The target is the transcription antitermination protein NusB.

Target sequence: MTTENNKPPVKTANQRGAARLAAVQALYQMDIGGTGVLEVVAEYETHRLGQEIDGETYLKADASWFRSIVAGVVRDQTKIDPLIRQALQDDWSLARVDSTVRAILRAGTFELLERKDVPIAVIVTEYVEIAHAFFQEDEPKLVNAVLDRIAKQVRVPAVK

Starting minibinder: MTPEELLKELLENPGKFTKEELIAIFSGYSLKDRMELRARIVTAILIARRNKKKFGGDEKKRKETIRERKRSVSALFQVIKEQQ

A model of the two together, with the target as the first chain:
Amino acid sequence: MTTENNKPPVKTANQRGAARLAAVQALYQMDIGGTGVLEVVAEYETHRLGQEIDGETYLKADASWFRSIVAGVVRDQTKIDPLIRQALQDDWSLARVDSTVRAILRAGTFELLERKDVPIAVIVTEYVEIAHAFFQEDEPKLVNAVLDRIAKQVRVPAVK
Amino acid sequence: MTPEELLKELLENPGKFTKEELIAIFSGYSLKDRMELRARIVTAILIARRNKKKFGGDEKKRKETIRERKRSVSALFQVIKEQQ
Repeated sequence: MTTENNKPPVKTANQRGAARLAAVQALYQMDIGGTGVLEVVAEYETHRLGQEIDGETYLKADASWFRSIVAGVVRDQTKIDPLIRQALQDDWSLARVDSTVRAILRAGTFELLERKDVPIAVIVTEYVEIAHAFFQEDEPKLVNAVLDRIAKQVRVPAVK
Repeated sequence: MTPEELLKELLENPGKFTKEELIAIFSGYSLKDRMELRARIVTAILIARRNKKKFGGDEKKRKETIRERKRSVSALFQVIKEQQ
């Protein structure tokens, strides 16, 4: 690979998608069991080096992107969790939602706050897709609704 | 059955086990092994969602494969939740 980094090629997009999934799983592990970020990153890279998964679309996760999400959620949790709690309205408290749903919402909210260079639709679609990989029922719809509400609150269009 | 052997069975024969059988098997694994299995099964689900060529355009088979792999994730999730 002589290419430098994360330009619009399909390979770069797939590496970011893998990083998002890894971040969701890392946040879940930290929430329930205490595995550290570095340990999770090492395990993920070892899994990818095994290359037992079909297709070329399963390249290594973008480690920088992964670390940015996980570290950012941890750093900004006092800002992120209230946004999620407010967007859940009266449907459910944040502590009582599924721990995987909570991890997806935290990662998605971080990107909506801090990755203004990524369109809202891309962020929401990517995290809803992750929810579809984990769940069969209404969880992807909940993720979609909550992230859309947060985006409307934190992604104010530029004033002209 | 080791976590690696179970993973191989789930990927090759996704309908082999009932949810109750999966719960019993997963309950014997450590949290670390359950988390690793979860990550690998979810990755396989994303592969199946994105790689239509692997299924020769047979959308019914692809969706069935996805559904059965999700049953395994659901059972594993239930075991992890109940062990809290």

Every structure and outcome here is a computer prediction, not a measurement.

The binder's Met35 rests against the target's Tyr28 and Gln29, while its Arg50 grazes the target's Glu126 and Glu129. Are Met35→Gln and Arg50→His likely to make the binder stickier? No, likely less sticky. His50 hydrogen-bonds to Glu129, but Gln35 leaves Tyr28 and only brushes the target. Losing that nonpolar contact may be the cost, though either mutation could be responsible.

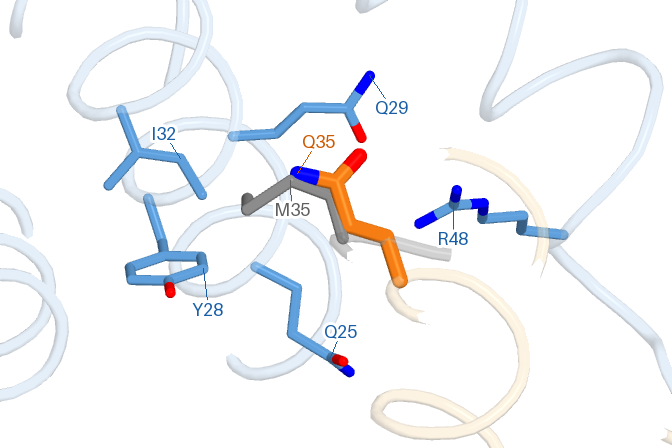
Met35→Gln near the target's Tyr28, Gln29 and Ile32, with the old side chain gray, the new one orange and target residues blue. The close-ups each come from a single predicted structure, whose polar contacts are dashed; the text follows the consensus of the predictions, so the two can differ.

The binder's Thr43, in helix 3, touches the target's Ile53. How does Thr43→Met change binding? It leaves predicted binding about as is. Methionine also reaches the target's Ala18, Leu21 and Tyr58, but ordering a flexible side chain may offset that gain.

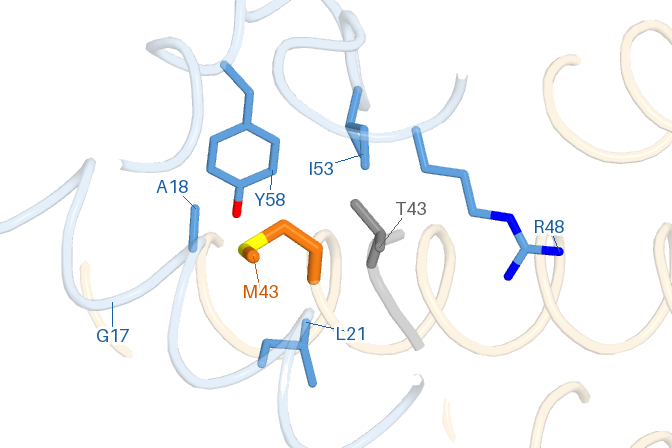
Thr43→Met among the target's Ala18, Leu21, Ile53 and Tyr58.

The binder's Arg38 lies against the target's Tyr28 and Phe134 and hydrogen-bonds to its Thr100; the binder's Asn51 has no lasting contact. Are Arg38→Lys and Asn51→Gln likely to hurt the interaction? Yes, they likely do. Gln51 just brushes the target's Asn14. Lys38 keeps the hydrogen bond but loses Tyr28, perhaps because it lacks arginine's flat end, though the mutations cannot be separated here.

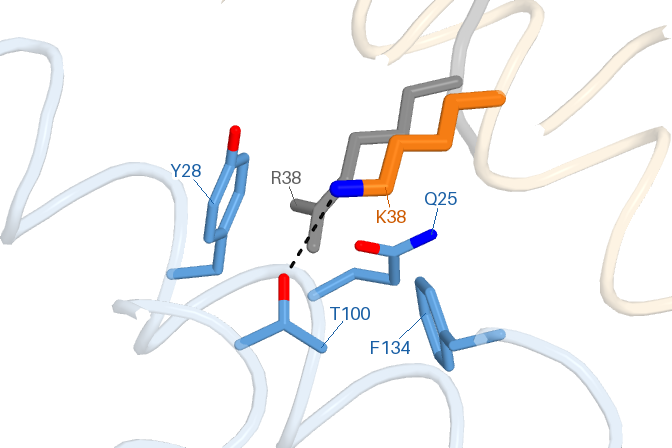
Arg38→Lys beside the target's Tyr28, Thr100 and Phe134.

Is Arg38→Leu, at that same site among the target's Tyr28, Thr100 and Phe134, likely to make the binder stickier? Yes, likely far stickier, and this candidate becomes the best design so far. Leucine gives up the hydrogen bond but touches both rings, while the binder's Phe77 gains contact with Thr100. This aromatic patch probably prefers a nonpolar group to a partly buried charge.

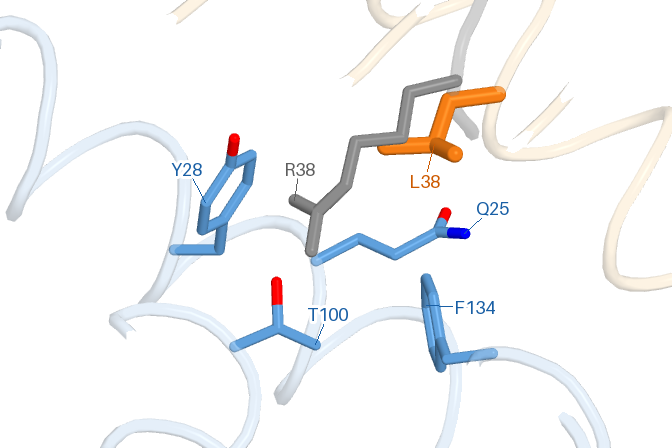
Arg38→Leu with the target's Tyr28, Thr100 and Phe134.

With the binder's Leu38 now against the target's Tyr28 and Phe134, what does Leu38→Lys do? It sharply erodes predicted binding. Lysine retains Phe134 but loses Tyr28. This single mutation supports the idea that a positive charge is costly here.

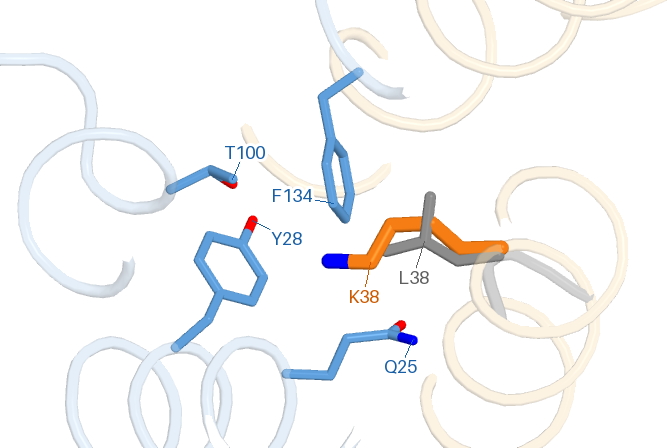
Leu38→Lys near the target's Tyr28 and Phe134.

The binder's Glu36 forms a salt bridge with the target's Arg48, and its Lys70 hydrogen-bonds to the backbone of the target's His132 and Phe135. Would Glu36→Tyr and Lys70→Gln hurt? No, the interaction probably stays the same. Tyr36 only skims Arg48, and Gln70 keeps the His132 bond. New hydrogen bonds from the binder's Asn51 and Arg67 may compensate for those lost.

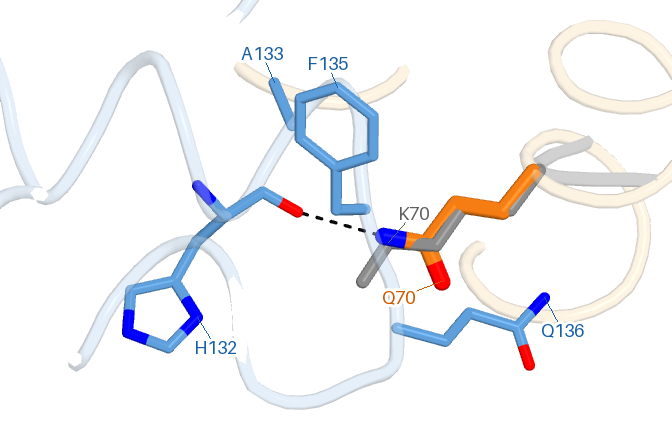
Lys70→Gln by the target's His132, Phe135 and Gln136.

The binder's Ile45 meets the target's Ala133, and its Arg67 grazes the target's Gln136. Should Ile45→Leu and Arg67→Leu make it stickier? No, likely far less sticky. Leu45 still meets Ala133, and Leu67 has no lasting partner. Such small contact changes do not explain the drop.

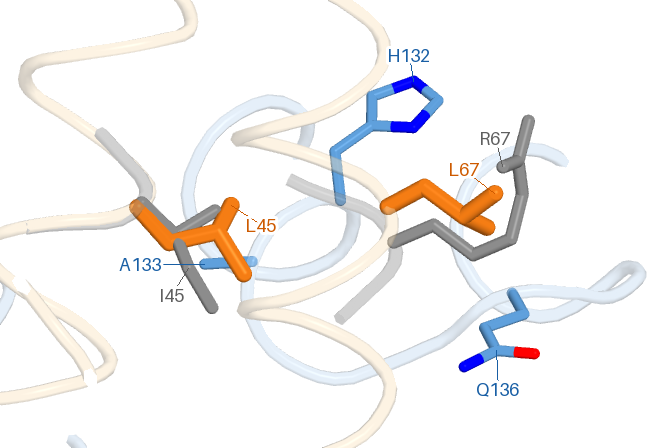
Ile45→Leu and Arg67→Leu with the target's His132, Ala133 and Gln136.

The binder's Ala39 lightly touches the target's Gln25. How does Ala39→Asp affect binding? Predicted binding hardly moves. Aspartate hydrogen-bonds to Gln25 and pairs with the target's Arg48, which may only repay the cost of stripping water from its charge.

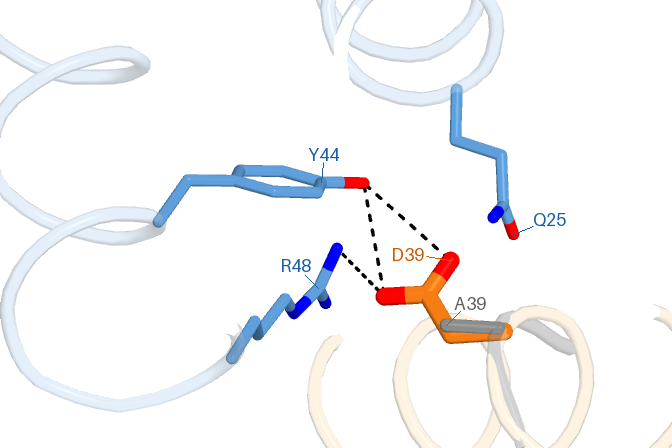
Ala39→Asp near the target's Gln25 and Arg48.

The binder's Met35 touches the target's Tyr28 and Gln29, and its Leu46 touches the target's Glu129 and Ala133. Are Met35→Phe and Leu46→Tyr likely to hurt? No, they should actually help, and both join Leu38 in the best design so far. Phe35 extends to the target's Ile32 and Gly33, while Tyr46 trades Glu129 for the target's Leu21 and Leu59. The rings probably cover more nonpolar surface, though neither earns the credit alone.

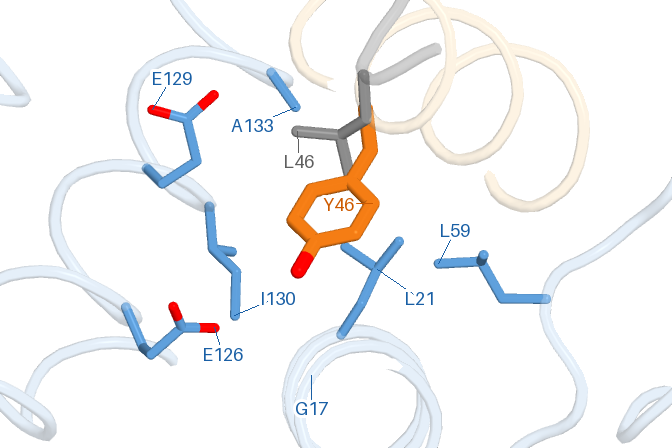
Leu46→Tyr among the target's Leu21, Leu59, Glu129 and Ala133.

The binder's Phe35 now spans the target's Tyr28, Gln29, Ile32 and Gly33, and its Arg50 pairs with the target's Glu126. Are Phe35→Ala and Arg50→Ala likely to make it stickier? No, likely less sticky. Ala35 makes only glancing contact, and Ala50 nothing lasting. The missing ring, the missing salt bridge or both could account for it.

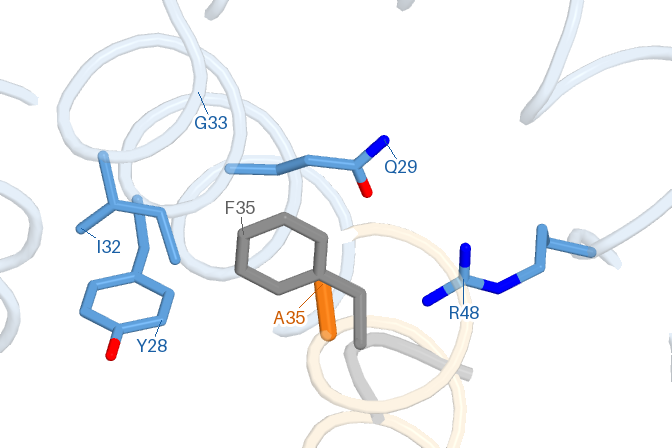
Phe35→Ala beside the target's Tyr28, Gln29, Ile32 and Gly33.

The binder's Lys54, in a loop, leans on the target's Glu56. What does Lys54→Leu do to binding? It leaves predicted binding much the same. Leucine touches the target's Asp54 and Glu56, acidic residues that presumably offer it little.

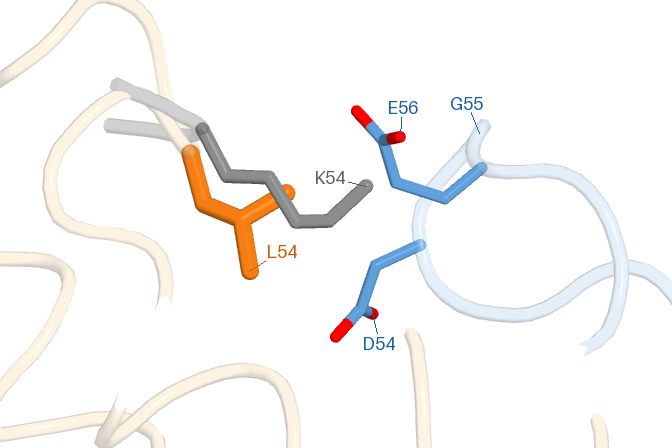
Lys54→Leu by the target's Asp54, Gly55 and Glu56.

The binder's Ile45 and Tyr46 both contact the target's Ala133, with Tyr46 also reaching the target's Leu21 and Leu59. Would Ile45→Glu and Tyr46→Lys hurt? Yes, likely a great deal. The prediction no longer settles on a reliable bound arrangement, so no new contacts can be named. Placing charges against nonpolar surface is a plausible cause.

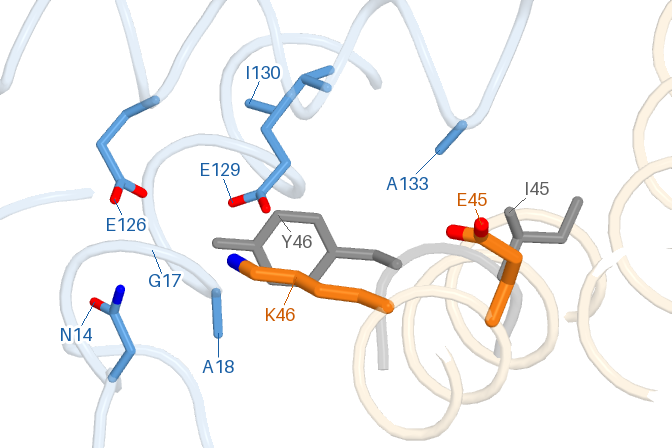
Tyr46→Lys and Ile45→Glu with the target's Glu126, Glu129, Ile130 and Ala133.

In the best design so far, the binder's Thr43 sits against the target's Leu21 and Tyr58. Does Thr43→Met make this version stickier? No, binding is likely unchanged. Methionine exchanges Tyr58 for the target's Ala18, and the binder's Tyr46 swaps the target's Leu59 for a hydrogen bond to its Glu126. Gains and losses seem to cancel.

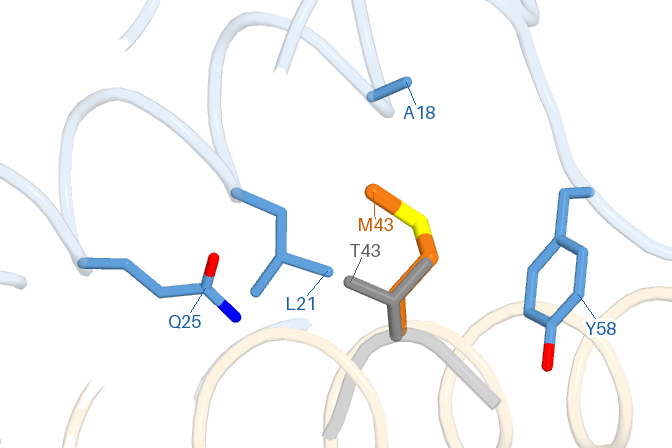
Thr43→Met near the target's Ala18, Leu21 and Tyr58.

With the binder's Thr43 still on the target's Leu21 and Tyr58, and its Arg50 paired with the target's Glu126, how do Thr43→Ile and Arg50→Phe change binding? They erode predicted binding. Ile43 touches the target's Leu21 and Ile53, and Phe50 its Thr12 and Glu129. Losing the salt bridge is a reasonable suspect, although isoleucine may contribute.

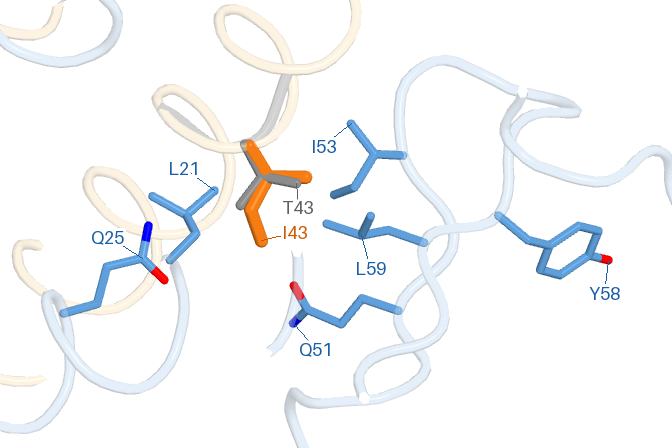
Thr43→Ile among the target's Leu21, Ile53 and Tyr58.

The binder's Ile45 touches the target's Ala133, and its Arg49 forms a salt bridge with the target's Glu129. Are Ile45→Thr and Arg49→Gln likely to hurt? No, the interaction probably stays the same. Thr45, branched like isoleucine, keeps Ala133, and Gln49 hydrogen-bonds to the backbone of Glu129 and Ala133. The binder's Arg50 takes over the Glu129 salt bridge, possibly cushioning the change.

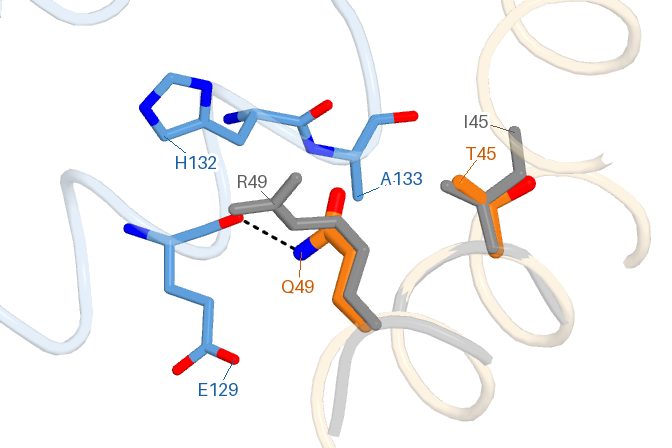
Arg49→Gln and Ile45→Thr beside the target's Glu129, His132 and Ala133.

The binder's Arg40 lies on the target's Ile53, and its Ile80 skims the target's Tyr28 and Ile32. Should Arg40→Ile and Ile80→Phe make it stickier? No, binding is likely about the same. Ile40 keeps Ile53 and Phe80 settles against Tyr28, but salt bridges from the binder's Glu36 and Lys81 disappear, perhaps offsetting any gain.

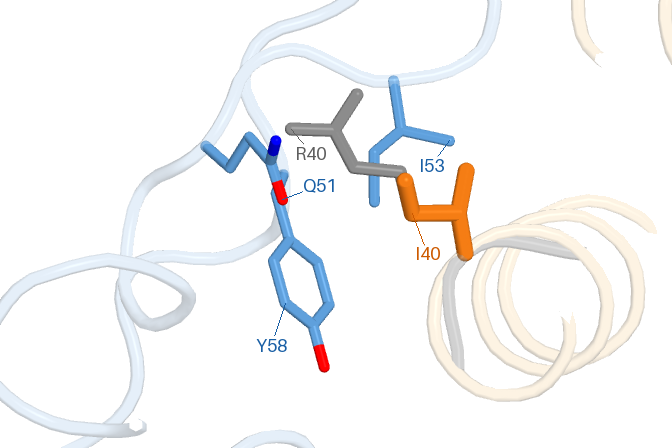
Arg40→Ile near the target's Gln51, Ile53 and Tyr58.

The binder's Leu38 currently rests on the target's Tyr28. What does Leu38→Trp do? It weakens predicted binding. Tryptophan adds the target's Gln25 and Phe134, yet the binder's Phe35 loses the target's Gly33, and its Tyr46 the target's Leu59. The bulky ring may keep helix 3 from seating as well.

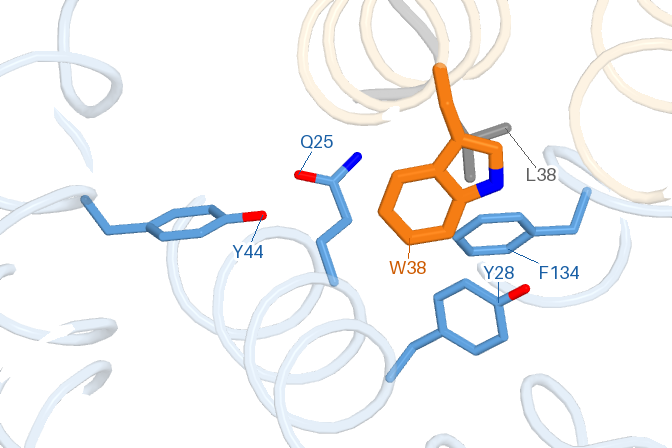
Leu38→Trp among the target's Gln25, Tyr28 and Phe134.

The binder's Lys32 has no lasting contact, while its Phe35 covers the target's Tyr28, Gln29, Ile32 and Gly33. Would Lys32→Gln and Phe35→His hurt? Yes, they likely would. Gln32 also finds no partner, and His35 retains only Ile32. The smaller, more polar ring is the likelier cause, though it is not tested alone.

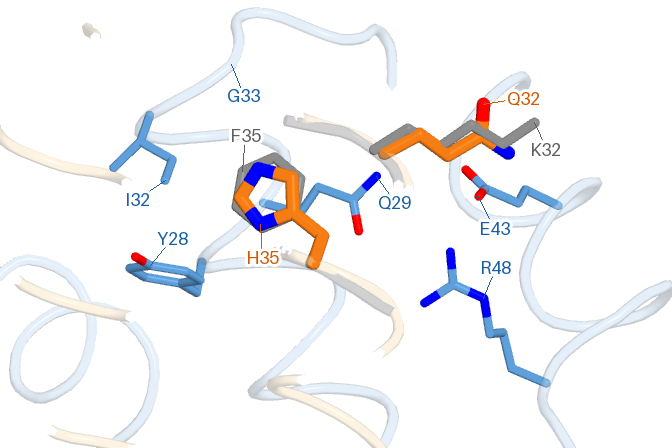
Phe35→His and Lys32→Gln with the target's Tyr28, Gln29, Ile32 and Arg48.

The best design overall carries Met35→Phe, Arg38→Leu and Leu46→Tyr, and is predicted to bind far better than the start.

Final sequence: MTPEELLKELLENPGKFTKEELIAIFSGYSLKDRFELLARIVTAIYIARRNKKKFGGDEKKRKETIRERKRSVSALFQVIKEQQ

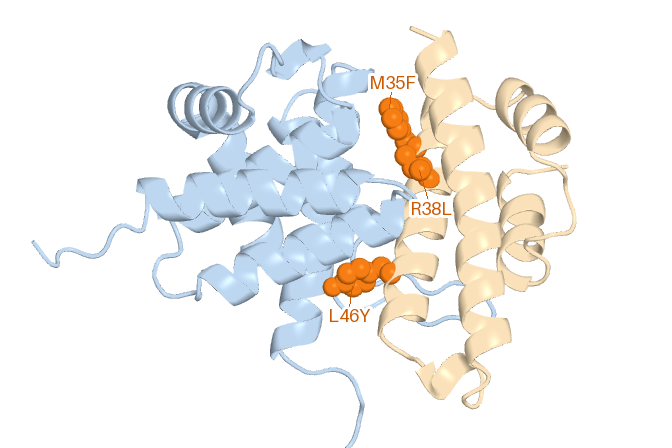
The final complex, with the target pale blue, the binder pale orange and the side chains that differ from the start as orange spheres.

What, then, does NusB want from a binder? The predictions favor nonpolar side chains of fitting size along the binder's helix 3. The clearest case is position 38, by the target's Tyr28, where leucine beats arginine, lysine and tryptophan. They also favor, as a pair, phenylalanine at 35 over the target's Tyr28 and Ile32, and tyrosine at 46 against its Leu21, Leu59 and Ala133. The binder's Val42 and Phe77, never varied, contact the target's Phe134.

More tentatively, since these mutations come in pairs, the predictions favor isoleucine or threonine at binder position 45 and arginine at 50, facing the target's Glu126 and Glu129. They argue against positive charge or excess bulk at 38, small or polar residues at 35, and charging 45 and 46 together. Extra contacts at 39, 43 or 54 bring no predicted gain.